Editing a minibinder against a Maricaulis DUF1311 protein

The target was a DUF1311 domain-containing protein from Maricaulis sp.

Target sequence: MINQSLTALSSLALLCACASAQKPSAAGQMDILSAQDTLEVCLNRTSNAGPAEQQTCIGEYSQACMTLRPDGETTVGMVQCTTEELEAWDVVLNASYISLRQRHEGMMAADALLDAQRAWITFRDADCLAERAVFDGGTIAQIIHASCQMDHTARRALVLRGRLDDLPN

Starting binder: DEDDARRSLSRAYAELYDAVKRRRDDGDDDDDDLDEAVSRAARAFLRMKYRYYRVLALLARLRR

The two are predicted to dock like this:
């Protein structure tokens, strides 16, 4: 029992040391917030206006990223900027989904939400493959696919977030 | 206005489609000018798409 407590404390110390050692130069060369911080600021700024205004947050990070990064005009840079925003929206979606599942625990609504999420994933993936197929292959097809994935994920995240926000206390 | 934003998006998509077609039909593996034209058209398309989304969101707010 004592040895397990010491192991947990050692793990916390390692996490702190790693974080402090890795950020000497990258922060000094970037002029924008991370995708996750940009999205959080935008969603907080628009929280009173409702779901329609929160759609203005879609593309905010990726467009700033493409404008400010030296490689932002390259297809590789555009894919990277878009994927970073996609990952930020995925965090919002999963957090909202998990919270909705918890609020519906023990209800048929929880299983219905799981089924709806699985169907949405299947539809999103098929729809984005269809959109990219217009452009055959190569790096341009990758940017079309990433943008499609981001658009779907962002809209789904806002739908689930809005449902969570509409629930009584 | 919404119609202008929609037409700009549609035009940017068509230009991207045409740039990709020219690269495929007229370029070889090392044609940097055609690759740059595709990248420029892709960036323009994405810019017009998210501008259009912002216009739709602002119009929805004004209708409330």
């Amino acid at each position: 029992m004592i040895n397990q407590s010491l192991t947990a404390l050692s793990s916390l110390a390692l996490l702190c040391a790693c974080a402090s050692a890795q950020k000497p130069s990258a922060a000094g060369q970037m002029d924008i917030l991370s995708a996750q911080d940009t999205l959080e600021v935008c969603l907080n700024r628009t929280s009173n206006a409702g779901p329609a205004e929160q759609q203005t947050c879609i593309g905010e990070y990726s467009q700033a990223c493409m404008t400010l990064r030296p490689d932002g005009e390259t297809t590789v840079g555009m894919v990277q900027c878009t994927t970073e925003e996609l990952e930020a929206w995925d965090v919002v979606l999963n957090a909202s989904y998990i919270s909705l599942r918890q609020r519906h625990e023990g209800m048929m609504a929880a299983d219905a939400l799981l089924d709806a999420q699985r169907a949405w994933i299947t539809f999103r993936d098929a729809d984005c493959l269809a959109e990219r197929a217009v452009f055959d292959g190569g790096t341009i097809a990758q940017i079309i696919h990433a943008s499609c994935q981001m658009d779907h994920t962002a809209r789904r995240a806002l739908v689930l977030r809005g449902r969570l926000d509409d629930l009584p206390n | 206005d919404e119609d202008d934003a929609r037409r700009s998006l549609s035009r940017a998509y068509a230009e991207l489609y045409d740039a990709v077609k020219r690269r495929r039909d007229d370029g070889d593996d090392d044609d940097d000018d055609l690759d740059e034209a595709v990248s420029r058209a892709a960036r323009a398309f994405l810019r017009m798409k998210y501008r259009y989304y912002r216009v739709l969101a602002l119009l929805a707010r004004l209708r409330r």

All structures and effects on binding here were computed from predicted models, not measured.

1. The first candidate carried Arg24His/Leu46Gln. The binder's Arg24 had formed a salt bridge with the target's Asp136, while Leu46 rested against target Met66 and Ile143. It was a poorer predicted binder than the start, and could not be placed reliably on the target. Losing a charge pair or putting an amide in a greasy patch could each explain that.

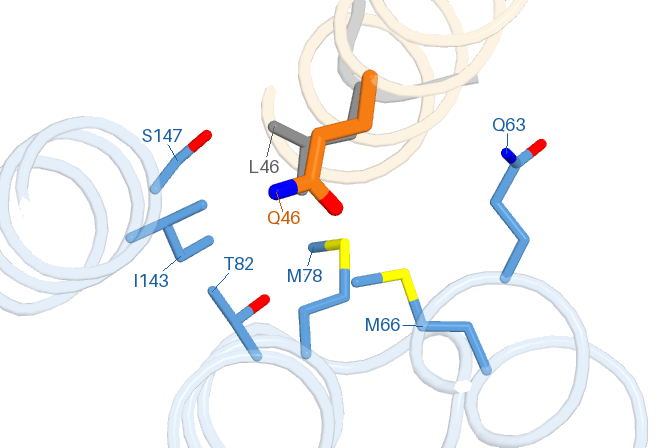
Leu46Gln near Met66, Met78 and Ile143, with the old side chain gray, the new one orange and target residues blue. Each close-up shows one of several predicted models, with close polar atoms joined by dashes; the discussion ignores those that don't recur across predictions.

2. Tyr50Leu/Arg61Tyr replaced a tyrosine that hydrogen-bonded to the target's Ser147 and Asp151, and an arginine paired with its Glu53. This candidate scored below the start, with an uncertain binding position. Leucine's side chain cannot hydrogen-bond and tyrosine is uncharged, so either edit may have cost polar contacts.

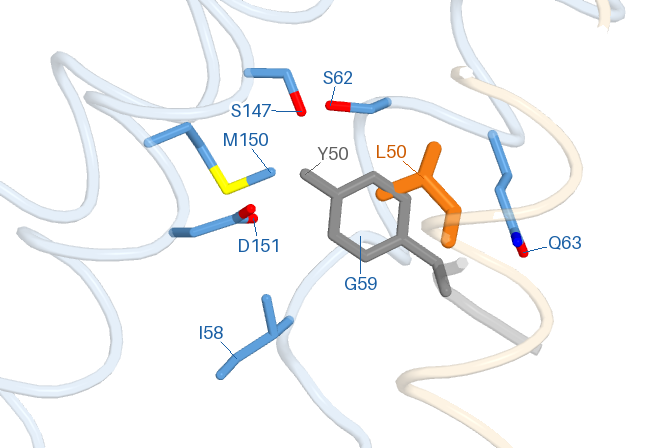
Tyr50Leu near the target's Gln63, Ser147 and Asp151.

3. Next came Arg43Val/Leu46His/Ala57Lys. Arg43 had reached target Met66, Glu73 and Met78, Leu46 lay on Met66 and Ile143, and Ala57 skimmed the stretch from Ala52 to Thr56. The result was a poorer predicted binder with no dependable docking. A polar residue at binder position 46 was again a suspect, though not the only one.

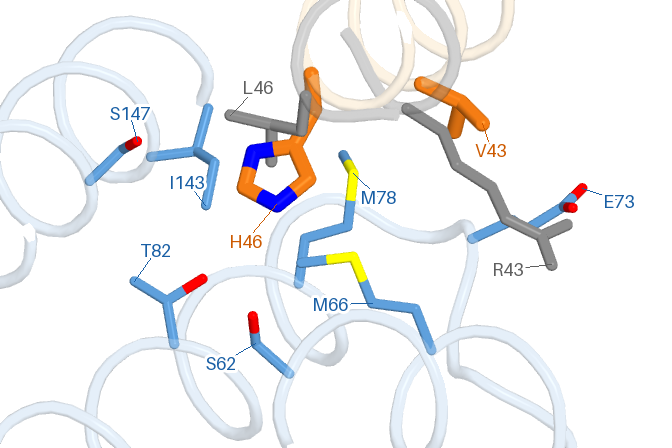
Leu46His and Arg43Val near the target's Met66, Glu73 and Met78.

4. Tyr50Gln/Tyr53Asn removed two binder rings, both hydrogen-bonded to the target's Asp151. The candidate scored about level with the start. Gln50 sat against target Gly59 and Gln63, Asn53 bonded to Arg155, and the binder gained hydrogen bonds to Gln63. These polar contacts may have made up for the lost rings.

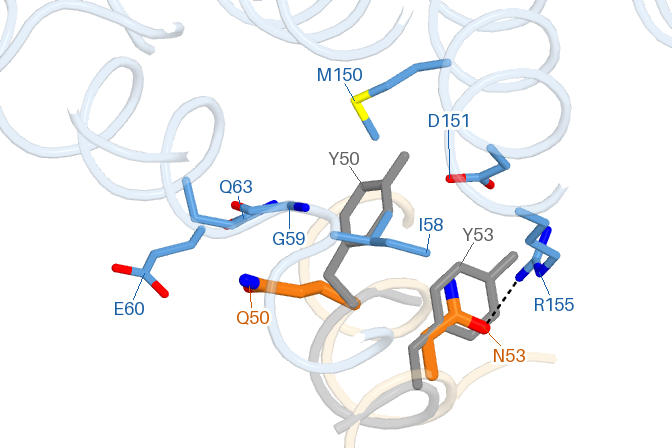
Tyr50Gln and Tyr53Asn near the target's Gln63, Asp151 and Arg155.

5. Leu16Gln/Leu46Phe changed one leucine lying on target Phe135 and Ile140, and another on Met66 and Ile143. It scored below the start, and its placement was unclear. Glutamine was probably too polar for its patch, or phenylalanine too bulky for its own.

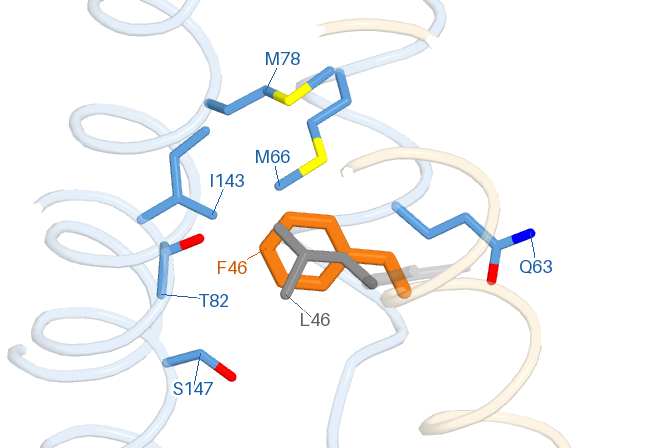
Leu46Phe near the target's Met66, Met78 and Ile143.

6. In Arg43Tyr/Tyr53Glu, the old arginine had a salt bridge to target Glu73 and the old tyrosine a hydrogen bond to Asp151. Predicted binding was essentially unchanged. Tyr43 still covered the target's Met66 and Met78. Glu53 paired with target Arg155 but sat near the negative Asp151, so attraction and repulsion may have cancelled.

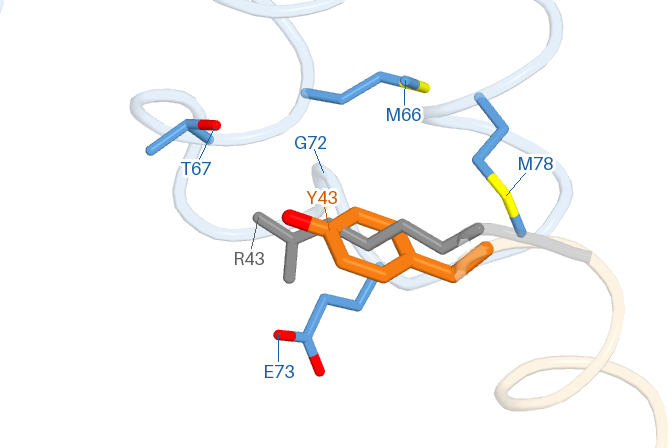
Arg43Tyr near the target's Met66, Glu73 and Met78.

7. Ala42Gln/Arg61Leu altered an alanine touching target Met78 and the arginine paired with Glu53. The candidate scored much like the start. Gln42 hydrogen-bonded to the target's Thr75 and Ile140 backbone, while Leu61 leaned on Ala52 and Glu53. The new bonds perhaps offset the lost salt bridge.

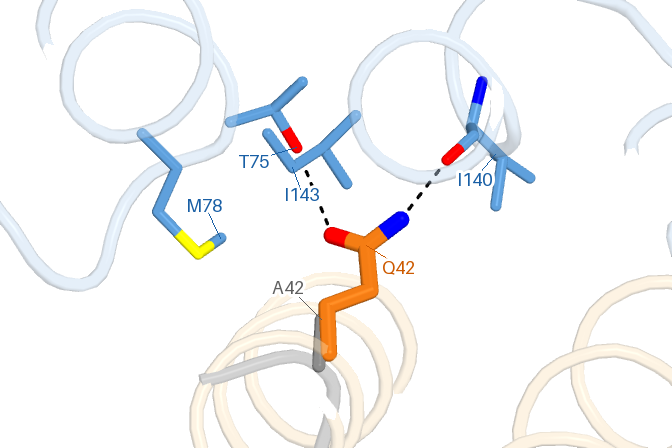
Ala42Gln near the target's Thr75, Met78 and Ile140.

8. Tyr13Leu/Arg64His changed a tyrosine resting on target Phe135 and a terminal arginine with no lasting contact. This was a better predicted binder and became the best design so far. Leu13 only grazed Phe135 and His64 stayed free. The binder's Tyr17 gained contact with Phe135, while Val20 lost Phe135 and Ile140. These shifts did not clearly explain the gain.

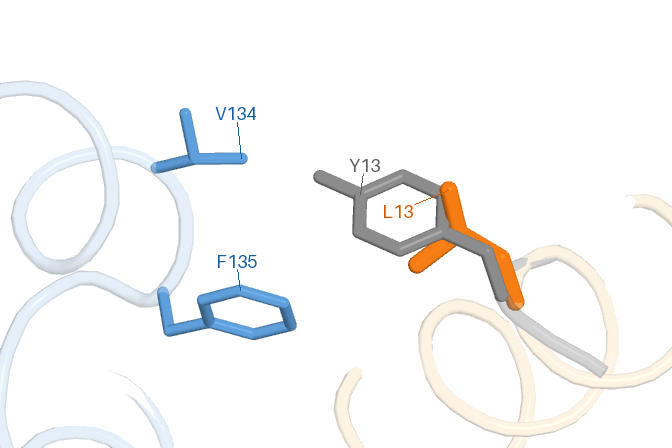
Tyr13Leu near the target's Val134 and Phe135.

9. Arg47Lys/Lys49Leu followed. Arg47 had only brushed target Gln63, whereas Lys49 hydrogen-bonded to Ser147 and formed a salt bridge with Asp151. The candidate scored far below the best design so far, with no trustworthy placement. Leucine could make neither of lysine's bonds, making it the likelier cause.

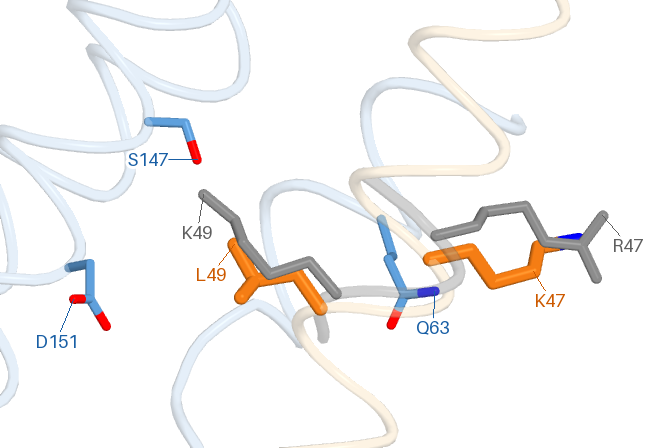
Lys49Leu and Arg47Lys near the target's Gln63, Ser147 and Asp151.

10. Leu16Asn/Val38Ile edited two binder residues that met the target's Ile140, with Leu16 also on Phe135. It was a much poorer predicted binder, and its docking was unresolved. As in candidate 5, an amide at position 16 probably suited this hydrophobic surface badly, though the larger Ile38 may have contributed.

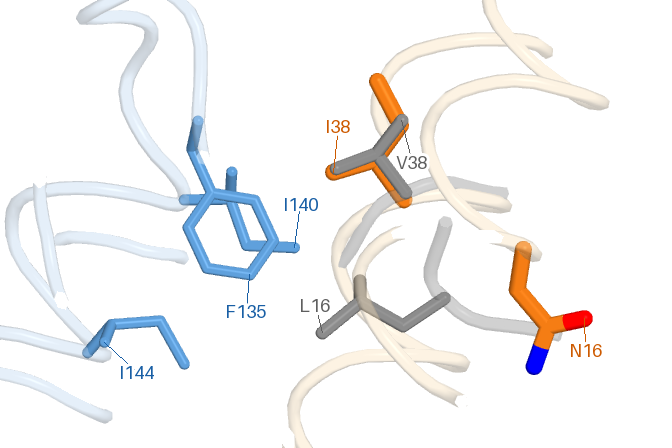
Leu16Asn and Val38Ile near the target's Phe135, Ile140 and Ile144.

11. Arg24Lys/Ser39Leu replaced an arginine that by now had no stable contact and a serine that grazed target Glu73, Thr75 and Met78. The candidate scored above the best design so far, and both edits were kept. Lys24 formed a salt bridge with target Asp136, and Leu39 settled against Thr74, Thr75 and Met78. The restored charge pair, the added nonpolar packing or both could have helped.

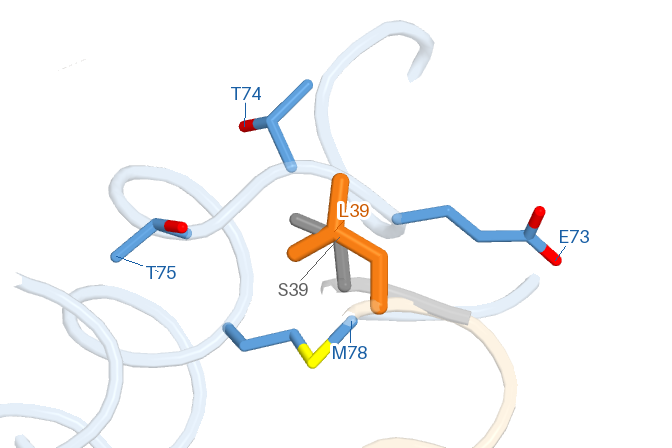
Ser39Leu near the target's Thr74, Thr75 and Met78.

12. Leu46His/Lys49Arg changed the leucine on target Met66 and the lysine bonded to Ser147 and Asp151. This was a far poorer predicted binder, with no convincing position on the target. Histidine had already appeared at position 46 in a poorer candidate, and arginine, though still positive, may have been too broad for lysine's site.

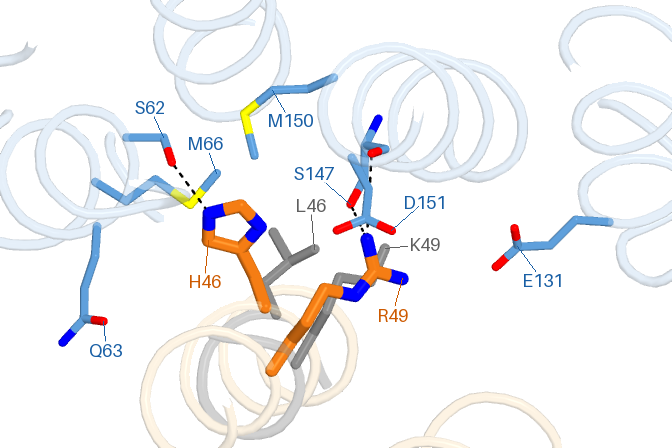
Leu46His and Lys49Arg near the target's Met66, Ser147 and Asp151.

13. Then came Val20Ala/Ala42Leu/Lys49Arg. Val20 was again touching target Phe135 and Ile140, Ala42 lightly met Ile140 and Ile143, and Lys49 held Ser147 and Asp151. The candidate fell far below the best design so far and could not be docked with certainty. Arg49 recurring in a large loss suggested that charge alone was insufficient, although it was never tested by itself.

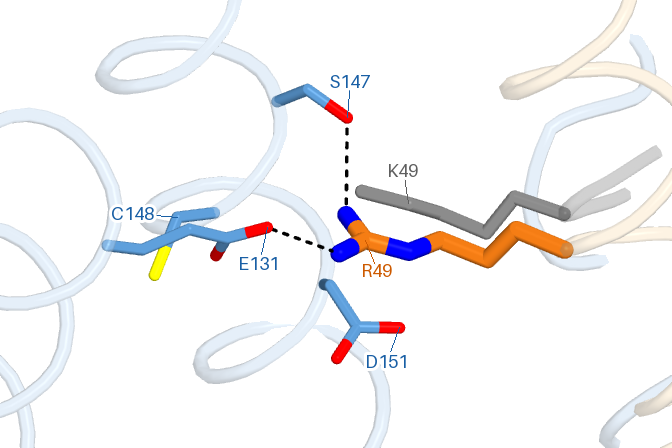
Lys49Arg near the target's Glu131, Ser147 and Asp151.

14. Tyr50His/His64Arg replaced a ring lying on target Gly59, Gln63 and Met150, and a histidine with no regular partner. A better predicted binder resulted, and both edits carried forward. His50 stayed on Gly59 and Gln63 and hydrogen-bonded to the target's Ile58 backbone. The restored Arg64 now paired with target Glu53. Either new bond might account for the gain.

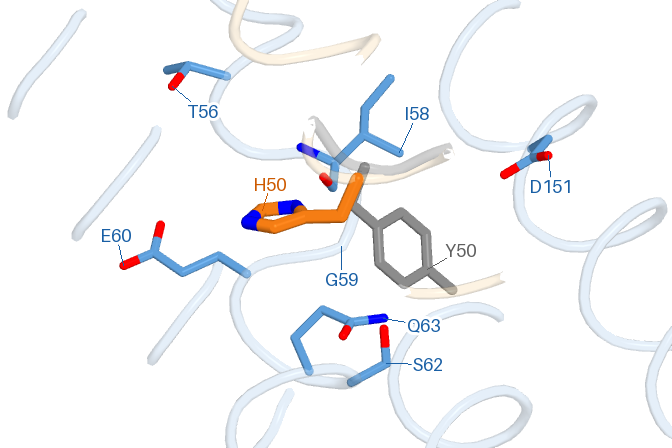
Tyr50His near the target's Ile58, Gly59 and Gln63.

15. Tyr53Val/Arg64Tyr altered the arginine paired with target Glu53 and a tyrosine that spanned Gln55, Ile58, Asp151 and Arg155, hydrogen-bonding to the last. It scored far below the best design so far. Val53 scarcely reached the target's Gln55, and Tyr64 found no partner. Unlike the earlier asparagine and glutamate, valine could not bond to Arg155, which may have compounded the lost salt bridge.

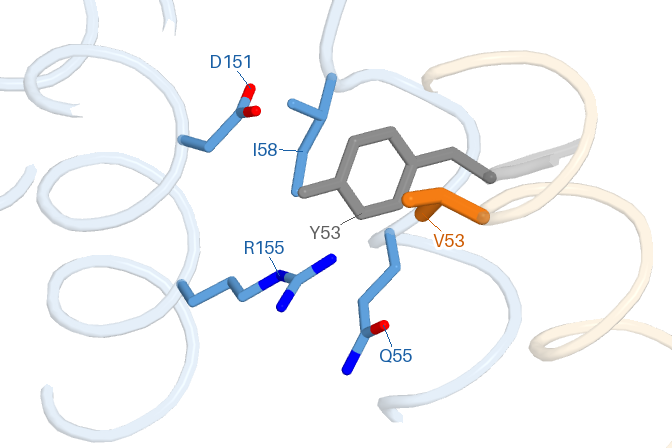
Tyr53Val near the target's Gln55, Ile58, Asp151 and Arg155.

16. In Tyr17Arg/Arg64Leu, the old tyrosine rested on target Val134 and the old arginine paired with Glu53. The candidate was a poorer predicted binder. Arg17 lay against the target's Val134 and Phe135, but Leu64 made no lasting contact. The missing salt bridge, or a charge beside hydrophobic residues, may have been responsible.

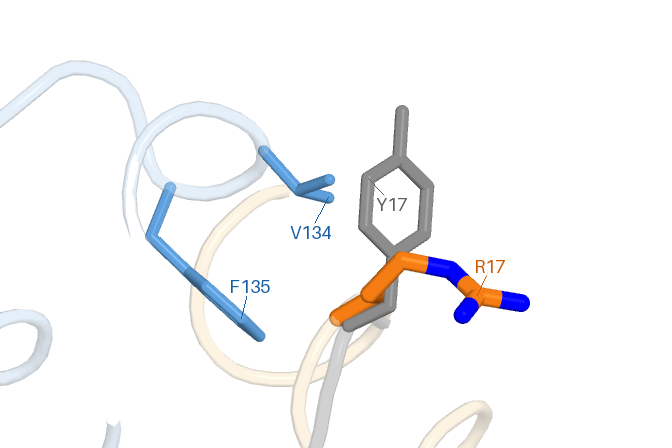
Tyr17Arg near the target's Val134 and Phe135.

17. Arg43Glu/Leu56Ala changed a leucine on target Gln55 and an arginine that bonded to Gln63 and Thr67 while covering Met66, Glu73 and Met78. This scored far below the best design so far. Glu43 only skimmed the target's Met78, and Ala56 lost touch. Glutamate may have been repelled by target Glu73, and it lacked the coverage that arginine and tyrosine provided.

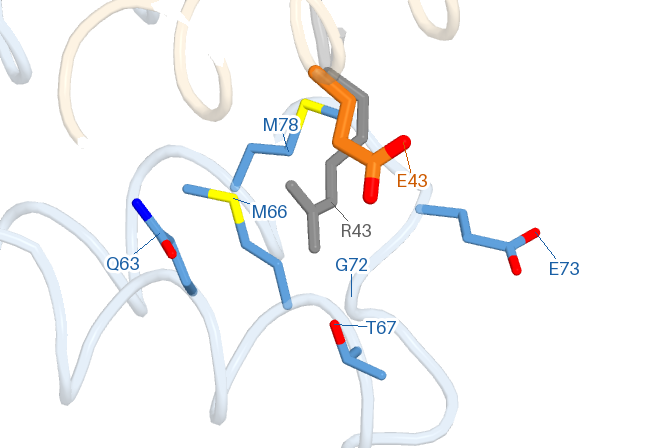
Arg43Glu near the target's Gln63, Thr67, Glu73 and Met78.

18. Lys24Arg/Ala60Arg edited the lysine paired with target Asp136 and an alanine tucked against Ala52 and Glu53. It proved a much poorer predicted binder. Arg24 hardly reached Asp136, Arg60 hydrogen-bonded to target Gln55, and binder residues 20 and 42 lost hydrophobic contacts. The broken salt bridge may have mattered, or the bulk at position 60 may have shifted the binder.

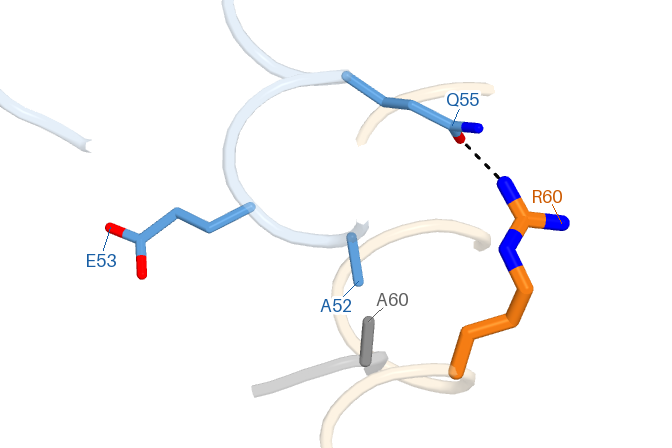
Ala60Arg near the target's Ala52, Glu53 and Gln55.

19. Glu36Arg/Ala57Gly/Leu58Glu changed two residues without steady target contacts, plus Ala57, which lay against target Glu53, Gln55 and Thr56. The candidate scored above the best design so far and replaced it. Arg36 remained free, Gly57 and Glu58 only brushed the target, and the binder's His50 gained contact with target Glu60. The contacts offered no clear explanation.

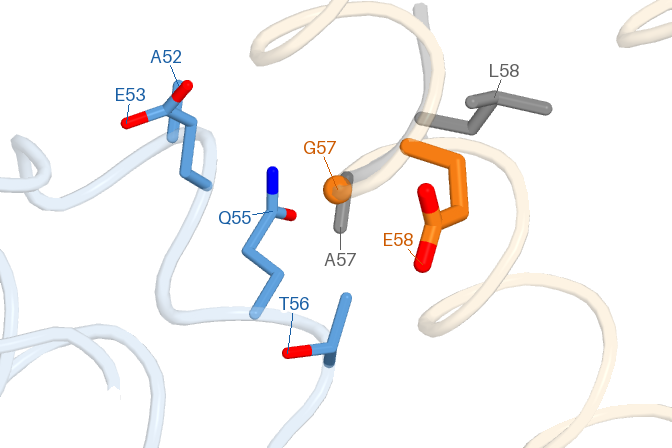
Ala57Gly and Leu58Glu near the target's Ala52, Glu53 and Thr56.

Candidate 19 was the best overall, a far better predicted binder than the start, with a confidently modelled interface. It carried Tyr13Leu/Arg24Lys/Glu36Arg/Ser39Leu/Tyr50His/Ala57Gly/Leu58Glu, and position 64 had returned to arginine.

Final binder: DEDDARRSLSRALAELYDAVKRRKDDGDDDDDDLDRAVLRAARAFLRMKHRYYRVLGELARLRR

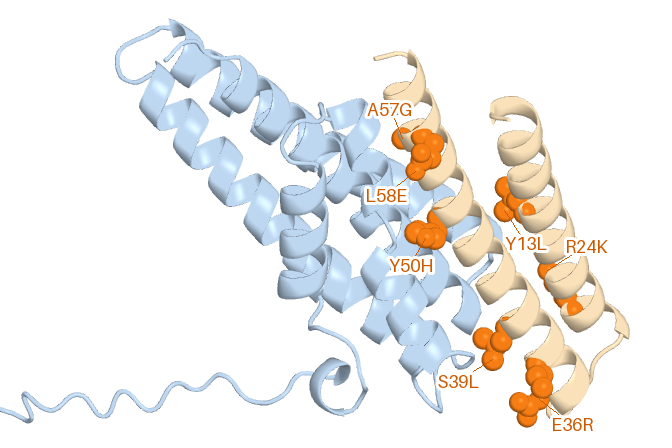
The final complex, with the target pale blue, the binder pale orange and side chains that differ from the start as orange spheres.

No edit was tested alone, so the lessons are inferences. The predictions favored a hydrophobic center: binder Leu16, Tyr17, Val20, Val38 and Phe45 over the target's Val134, Phe135, Ile140 and Ile144, and binder Leu39 and Leu46 over its Met66, Met78 and Ile143.

Around that center, they favored positive side chains facing acids, with binder Lys24 at target Asp136, Lys49 at Asp151 and Arg64 at Glu53. Binder position 43 suited a long side chain across the target's methionines, preferably arginine, which also bonded to Gln63 and Thr67. Position 50 suited a hydrogen-bonding residue such as histidine, and position 53 one able to bond to target Arg155, such as tyrosine.

The predictions argued against amides at binder position 16, any tested replacement for Leu46 or Lys49, valine or glutamate at 43, valine at 53 and arginine at 60.